# Editing a minibinder against an Acinetobacter DUF4189 protein

The target is a DUF4189 domain-containing protein from *Acinetobacter dispersus*, possibly just one domain of it. Its site combines exposed strands with a neighboring helix. All structures and outcomes here are computed, not measured.

Target sequence: MKKYIKHLIGLVVLLGLSCSVYAEGGCPNGMTPVNNGQNWTCISGGNDTPLQQEQTPLPPPKPTGYWLKTWGAIASDEYTGDAGTITGKSKKQEAETEALKRCSKVGSRNCRILLTYENQCAASAWGSGYMVSVSAPSIEQAESLALKGCSRKSSECKIVYSDCTKPEFIQY

Starting binder, 71 residues: MVVINVKLVREYVEYDNGRPVTVREYRATIRYDDRVREYNVRFREYDPNLAGGDGNPPSIMEDIVAEFLRQ

This is the structural model for those sequences.
């Protein structure tokens, strides 16, 4: 008896899924339902069904703009701990130059680029003199990897930087 | 200090016994001192609604980073 119930439950689930794949009682676009004694019969506009329209593929939609990649960068001075970061630059070297500029404070003469990335996210984790910097497709990936990498060598790791540089849509 | 670059290289659908599986391929580059090591990793997510992954970044990438940092 229990096995019959399990089979009936399985059958009901399958039937439910079939019923939820639904166009019952509806007609394809451009057709009108008519009742002919049992169920619906679909007719196109009340006339013949023209099939010739599918011979000419529609042109692709015209784009309304375009996507620019954007660049981010992280610079730091390992001796002073100063850092500079930037996102949203249209050129790689522009991002690197600005990150270095923002890193370069009075007394910070050893700024260097740690990380340059495009259309992605980045995070840095720091703890007890150890830092891990990550670029990744998502902020969650970047932060998680940075924390896990930092925690292999240090205690009390914290995210000290996270941001994304996202593509920019340029409208015509 | 360590710098890690993770890039999604490819995303596509495979079929496993008729069931669609999303496959994500990543390239991870780890710069450690003056050494660079590269990994190519395939992350497979069967169905988000059936919890093929946990909705977080792929754990395989974290396992790779952990292996790199293991001494």
């Amino acid at each position: 008896m229990k096995k019959y119930i399990k089979h009936l439950i399985g059958l009901v689930v399958l039937l439910g899924l079939s019923c939820s794949v639904y166009a019952e009682g509806g007609c394809p676009n451009g057709m009108t339902p008519v009742n002919n004694g049992q169920n619906w019969t679909c007719i196109s506009g009340g006339n013949d069904t023209p099939l010739q329209q599918e011979q000419t593929p529609l042109p692709p939609p015209k784009p309304t703009g375009y996507w620019l990649k954007t660049w981010g960068a992280i610079a730091s001075d390992e001796y002073t701990g100063d850092a500079g970061t930037i996102t949203g630059k249209s050129k790689k070297q522009e991002a690197e130059t600005e990150a270095l500029k923002r890193c370069s404070k009075v007394g910070s003469r050893n700024c260097r680029i740690l990380l340059t990335y495009e259309n992605q996210c980045a995070a840095s984790a720091w703890g007890s003199g150890y830092m891990v910097s990550v670029s990744a497709p998502s902020i969650e990936q970047a932060e998680s990897l940075a924390l896990k990498g930092c925690s292999r060598k240090s205690s009390e790791c914290k995210i000290v930087y996270s941001d994304c540089t996202k593509p920019e849509f340029i409208q015509y | 200090m360590v710098v890690i670059n993770v890039k999604l290289v490819r995303e596509y659908v495979e079929y496993d016994n008729g069931r669609p599986v999303t496959v994500r391929e990543y390239r991870a580059t780890i710069r450690y001192d003056d050494r660079v090591r590269e990994y190519n990793v395939r992350f497979r997510e069967y169905d988000p609604n059936l919890a093929g992954g946990d909705g977080n970044p792929p754990s395989i990438m974290e396992d790779i980073v952990a292996e790199f940092l293991r001494q």

The binder's first strand pairs with target M131 to S135, and its helix lies against target L145, K148 and R152. Edits are always in the binder. Each design is compared with the working design, the best so far, initially the starting binder.

## Design 1: M1→V and N5→G

N-terminal M1 rests against target L114, and first-strand N5 hydrogen-bonds to target S135. The edits are predicted to destabilize the complex severely, leaving no reliable pose. Valine has less reach, while glycine loses the side-chain hydrogen bond and favors strands poorly, so either could be responsible.

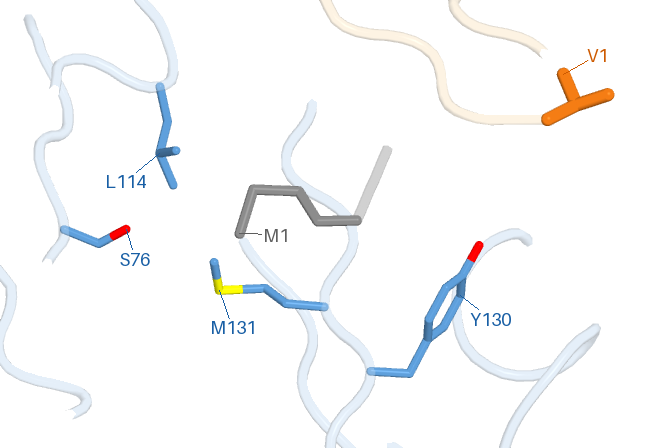
M1→V on the earlier pose near target L114 and M131, with the old side chain gray, the new orange and target residues blue. Here and below, any dashes link polar atoms that lie close in one sampled model; the description keeps to bonds found in a majority of the models.

## Design 2: V6→T and V65→F

First-strand V6 makes backbone hydrogen bonds to target Q120 and S135 and contacts A136 and P137. Helical V65 touches target L145. The modelled interface deteriorates. In a shifted pose, F65 still meets L145, while T6 adds hydrogen bonding to S135 but loses the packing against A136 and P137. That polar bonding may be poor compensation for nonpolar contact.

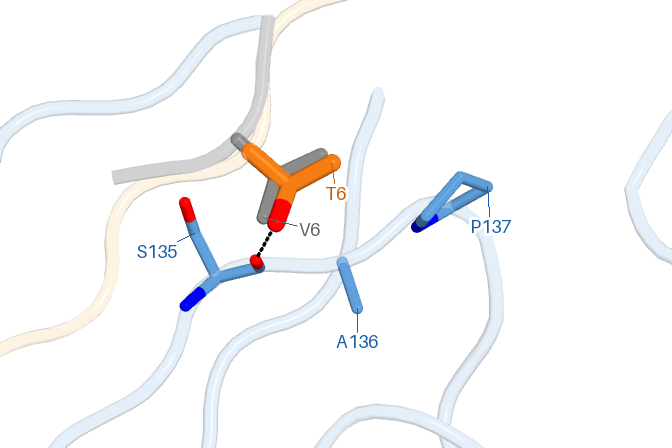
V6→T on the new pose, beside target S135, A136 and P137.

## Design 3: L8→M and L69→P

First-strand L8 grazes target Q120 and P137, and helical L69 lies against target G149 and R152. The pair is computed to be strongly unfavorable, and the binder cannot be placed with confidence. Proline disrupts helical hydrogen bonding, making it the likelier cause, though M8 may contribute.

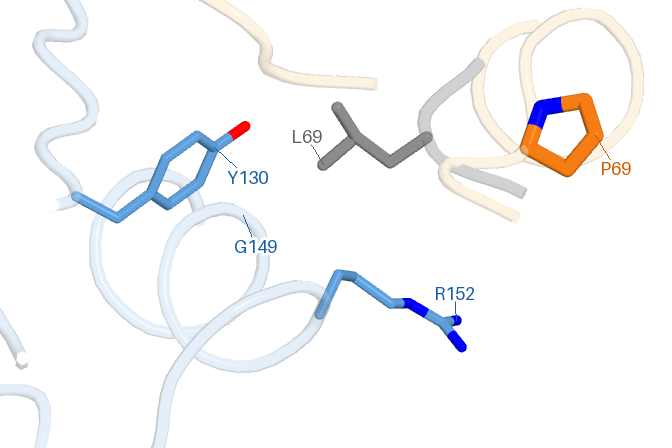
L69→P on the earlier pose, near target G149 and R152.

## Design 4: E62→F and L69→V

Helical E62 hydrogen-bonds to target S144, touches L145 and forms a salt bridge with K148. L69 contacts target G149 and R152. The modelled interface deteriorates sharply, and no dependable pose emerges. Phenylalanine cannot supply glutamate's polar interactions, a plausible cost, although the shorter V69 is not tested separately.

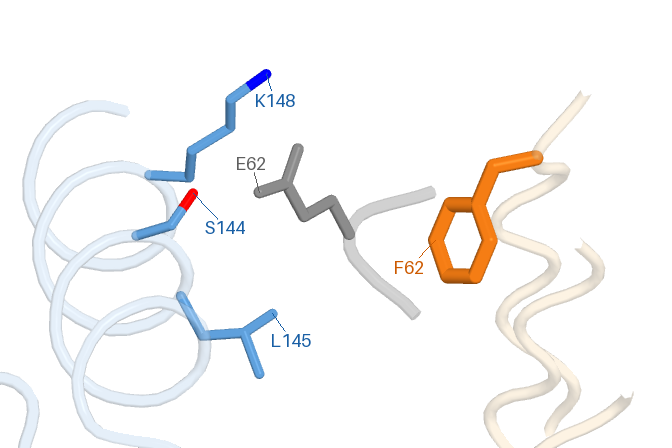
E62→F on the earlier pose, facing target S144, L145 and K148.

## Design 5: V2→N and Q71→Y

First-strand V2 pairs through its backbone with target M131 and S133, while terminal Q71 has no lasting target contact. A large destabilization of the complex is predicted, with the binder's placement uncertain. Asparagine favors strands less than valine and may loosen the pairing.

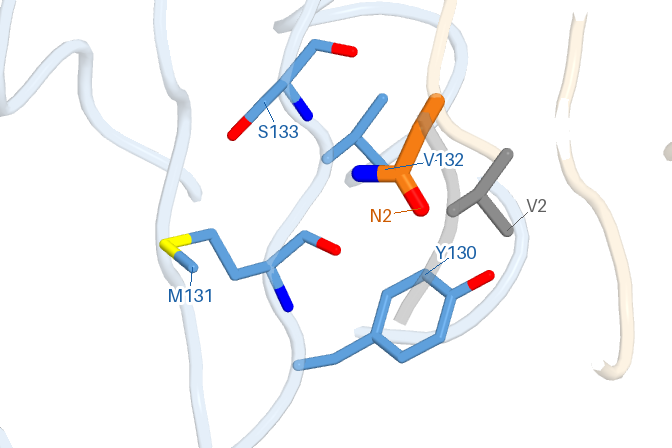
V2→N on the earlier pose, alongside target Y130 to S133.

## Design 6: I4→T and E62→G

First-strand I4 pairs with target S133 and S135 and leans on V134. E62 engages target S144, L145 and K148. These edits are computed to be highly unfavorable and yield no trustworthy pose. Threonine offers less nonpolar surface, and glycine removes the salt bridge and probably weakens the helix.

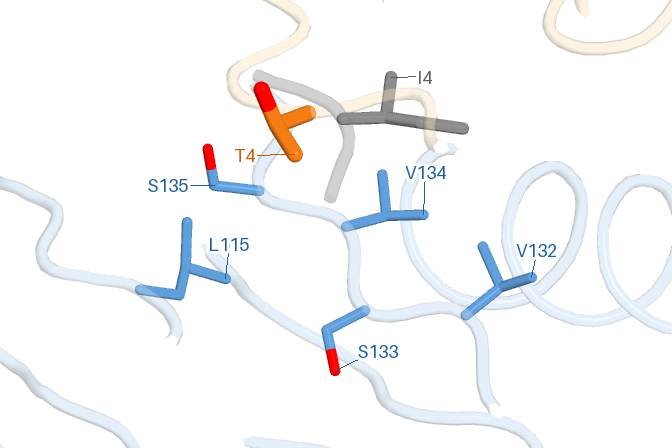
I4→T on the earlier pose, opposite target S133, V134 and S135.

## Design 7: V6→L and A28→L

V6 sits against target A136 and P137, while second-strand A28 makes no persistent target contact. The modelled interface improves, and this becomes the working design.

L6 keeps valine's contacts and also reaches target L145. As the pose shifts, binder V2 gains target Y130 and binder L8 engages target Q120 and P137, while binder V65 leaves L145. Leucine's length plausibly suits the nonpolar patch, but L28, still away from the target, could help through the binder's fold.

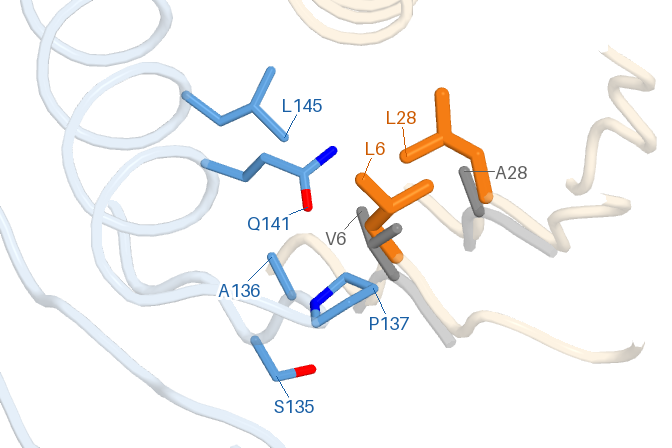
V6→L and A28→L on the new pose, with target A136, P137 and L145.

## Design 8: L6→I and E62→D

L6 contacts target A136, P137 and L145. E62 now hydrogen-bonds to target S144 and touches K148. The pair is predicted to destabilize the complex greatly.

I6 loses P137, and D62 trades the S144 bond for L145 contact and a K148 salt bridge. The pose moves, separating binder M1, V2 and Y32 from target M131, Y130 and K153, respectively. The scattered loss of packing may outweigh the salt bridge.

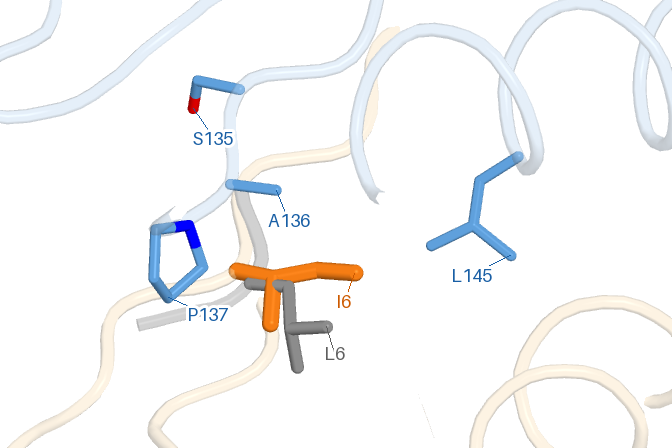
L6→I on the new pose, near target A136, P137 and L145.

## Design 9: R19→Q and R31→V

These second-strand arginines only brush the target, R19 at W40 and R31 at L114. Replacing them is computed to be unfavorable. The pose shifts, and neither replacement holds a target contact. Losing such marginal contacts does little to explain the result.

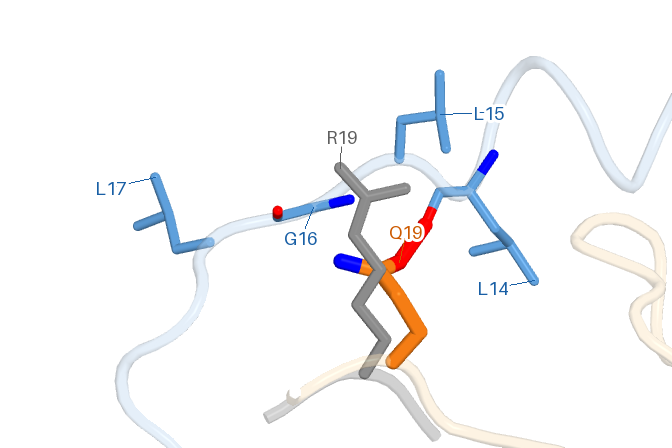
R19→Q on the new pose, with target L14 to L17.

## Design 10: P57→E and E62→D

Helical P57 lightly touches target Q141, and E62 meets target S144 and K148. Together the edits are predicted to stabilize the complex, and both enter the working design.

E57 has no stable target contact. D62 gives up S144 but forms a salt bridge with K148, and binder L69 eases away from target G149 and R152. Design 8 formed the same bridge and fared poorly, so the gain may also depend on keeping L6 or on removing proline from the helix.

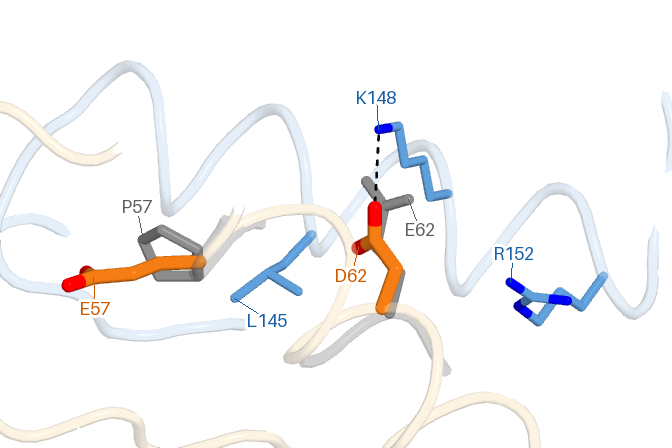
E62→D and P57→E on the new pose, with target L145, K148 and R152.

## Design 11: N5→D and Y32→L

N5 hydrogen-bonds to target S135, and second-strand Y32 rests against target K153. The modelled interface deteriorates badly, with no credible pose. Aspartate lacks asparagine's hydrogen-bond donor, and leucine removes the ring that meets the lysine. Either loss could matter.

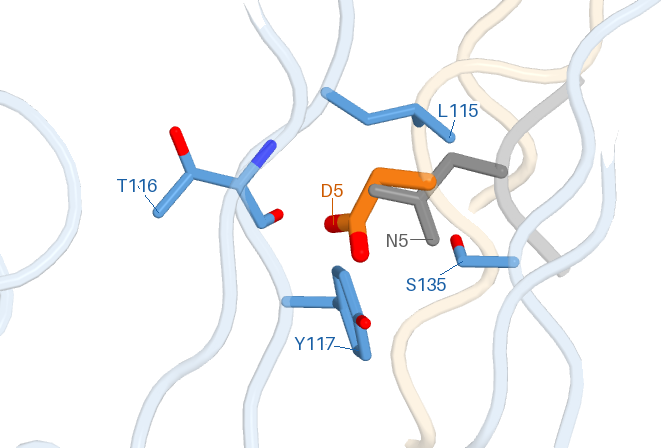
N5→D on the earlier pose, near target L115, T116 and S135.

## Design 12: M1→F and Y26→F

M1 contacts target L114 and M131, while second-strand Y26 skims target P137. The result is computed to be very unfavorable, and the pose is unresolved. A rigid ring may fit less well than flexible methionine, or Y26's hydroxyl may support the binder's fold.

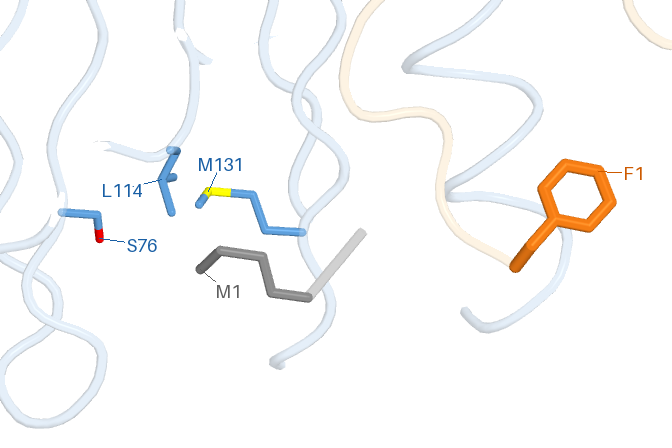
M1→F on the earlier pose, beside target L114 and M131.

## Design 13: I4→L and L69→E

I4 pairs with target S133 and S135 and contacts V134. L69 only grazes target Y130, G149, R152 and K153. The edits are predicted to destabilize the complex heavily. The binder adopts a different pose, with neither new residue in steady target contact. Isoleucine's branching near the backbone may support strand pairing, though the new charge at 69 could also be responsible.

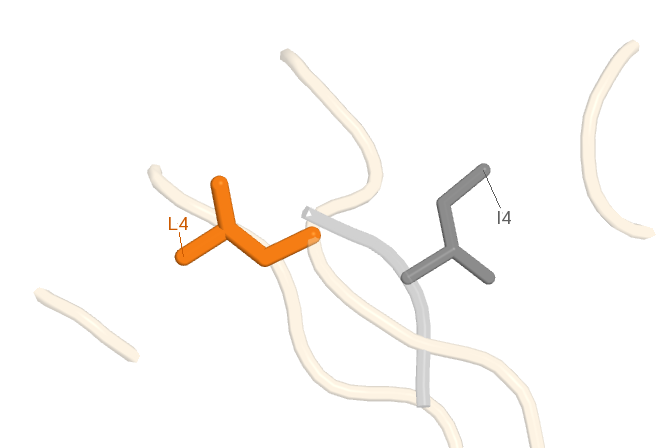
I4→L on the new pose, with no target residue close enough to draw.

## Design 14: V3→L and L69→V

First-strand V3 lies against target L114 and L115, while L69 remains at the interface's edge. The modelled interface is essentially unchanged in quality, so the working design stays. In a shifted pose, L3 retains only L114, and V69 brushes target K153. Valine seems tolerated here, which points toward F62 in design 4, although the backgrounds differ.

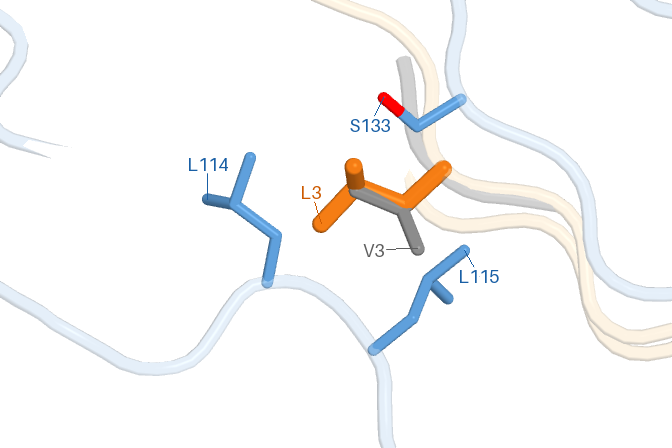
V3→L on the new pose, near target L114, L115 and S133.

## Design 15: L6→I and Y32→W

L6 touches target A136 and P137, and Y32 touches target K153. The combination is computed to be unfavorable. The pose shifts, but both replacements keep the same partners, so the contacts offer no explanation. Both designs containing I6 lose ground, suggesting a preference for leucine without isolating it.

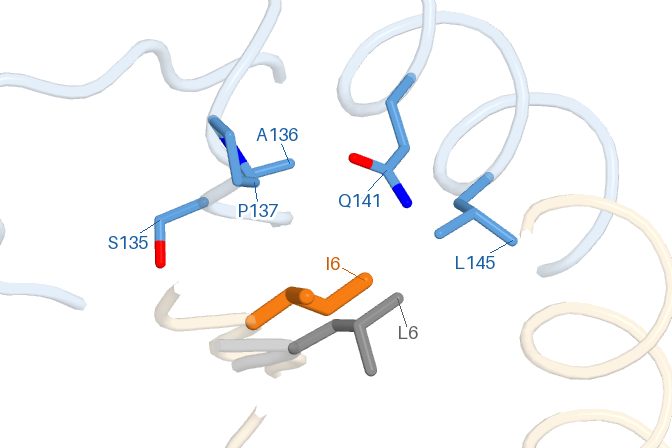
L6→I beside target S135, A136 and P137.

## Design 16: V3→N and A66→D

V3 contacts target L114 and L115, and helical A66 sits against target R152. The modelled interface deteriorates. N3 exchanges nonpolar packing for a hydrogen bond to L114's backbone. D66 gains a salt bridge with R152, which binder L69 also contacts again. These gains may not repay the lost packing at position 3.

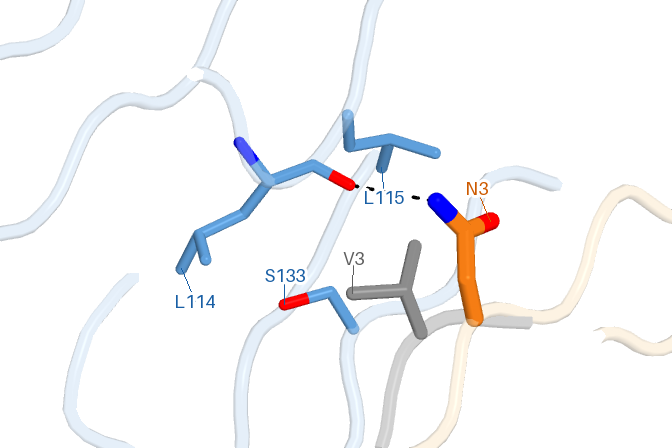
V3→N beside target L114, L115 and S133.

## The final design

Design 10 is the best overall, carrying V6→L, A28→L, P57→E and E62→D. Its interface is confidently modelled and computed to be much more favorable than the starting one.

Final sequence: MVVINLKLVREYVEYDNGRPVTVREYRLTIRYDDRVREYNVRFREYDPNLAGGDGNEPSIMDDIVAEFLRQ

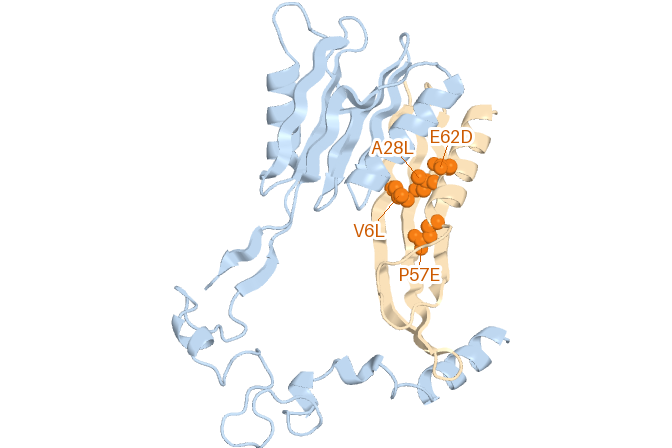
The final complex, with the target pale blue, the binder pale orange and changed side chains as orange spheres.

## What this target wants

The predictions favor a binder strand whose positions 2, 4 and 6 pair with the backbone of target M131, S133 and S135. Its side chains are mostly nonpolar: M1 against target L114 and M131, V2 against Y130 and V132, valine or leucine at 3 against L114, I4 against V134, and L6 and L8 around P137. Binder N5 adds a hydrogen bond to target S135, and binder K7 a salt bridge to target E118.

Along the target's helix, the favored arrangement places an acidic side chain at binder position 62 against K148, binder A66 against R152 and binder Y32 against K153.

Because edits come in pairs, individual preferences remain inferences. The predictions argue against polar replacements for the first strand's nonpolar residues, glycine or proline at strand and helix contacts, and swaps between leucine and isoleucine at positions 4 and 6. An added hydrogen bond or salt bridge is not expected to help reliably if nonpolar packing is lost with it.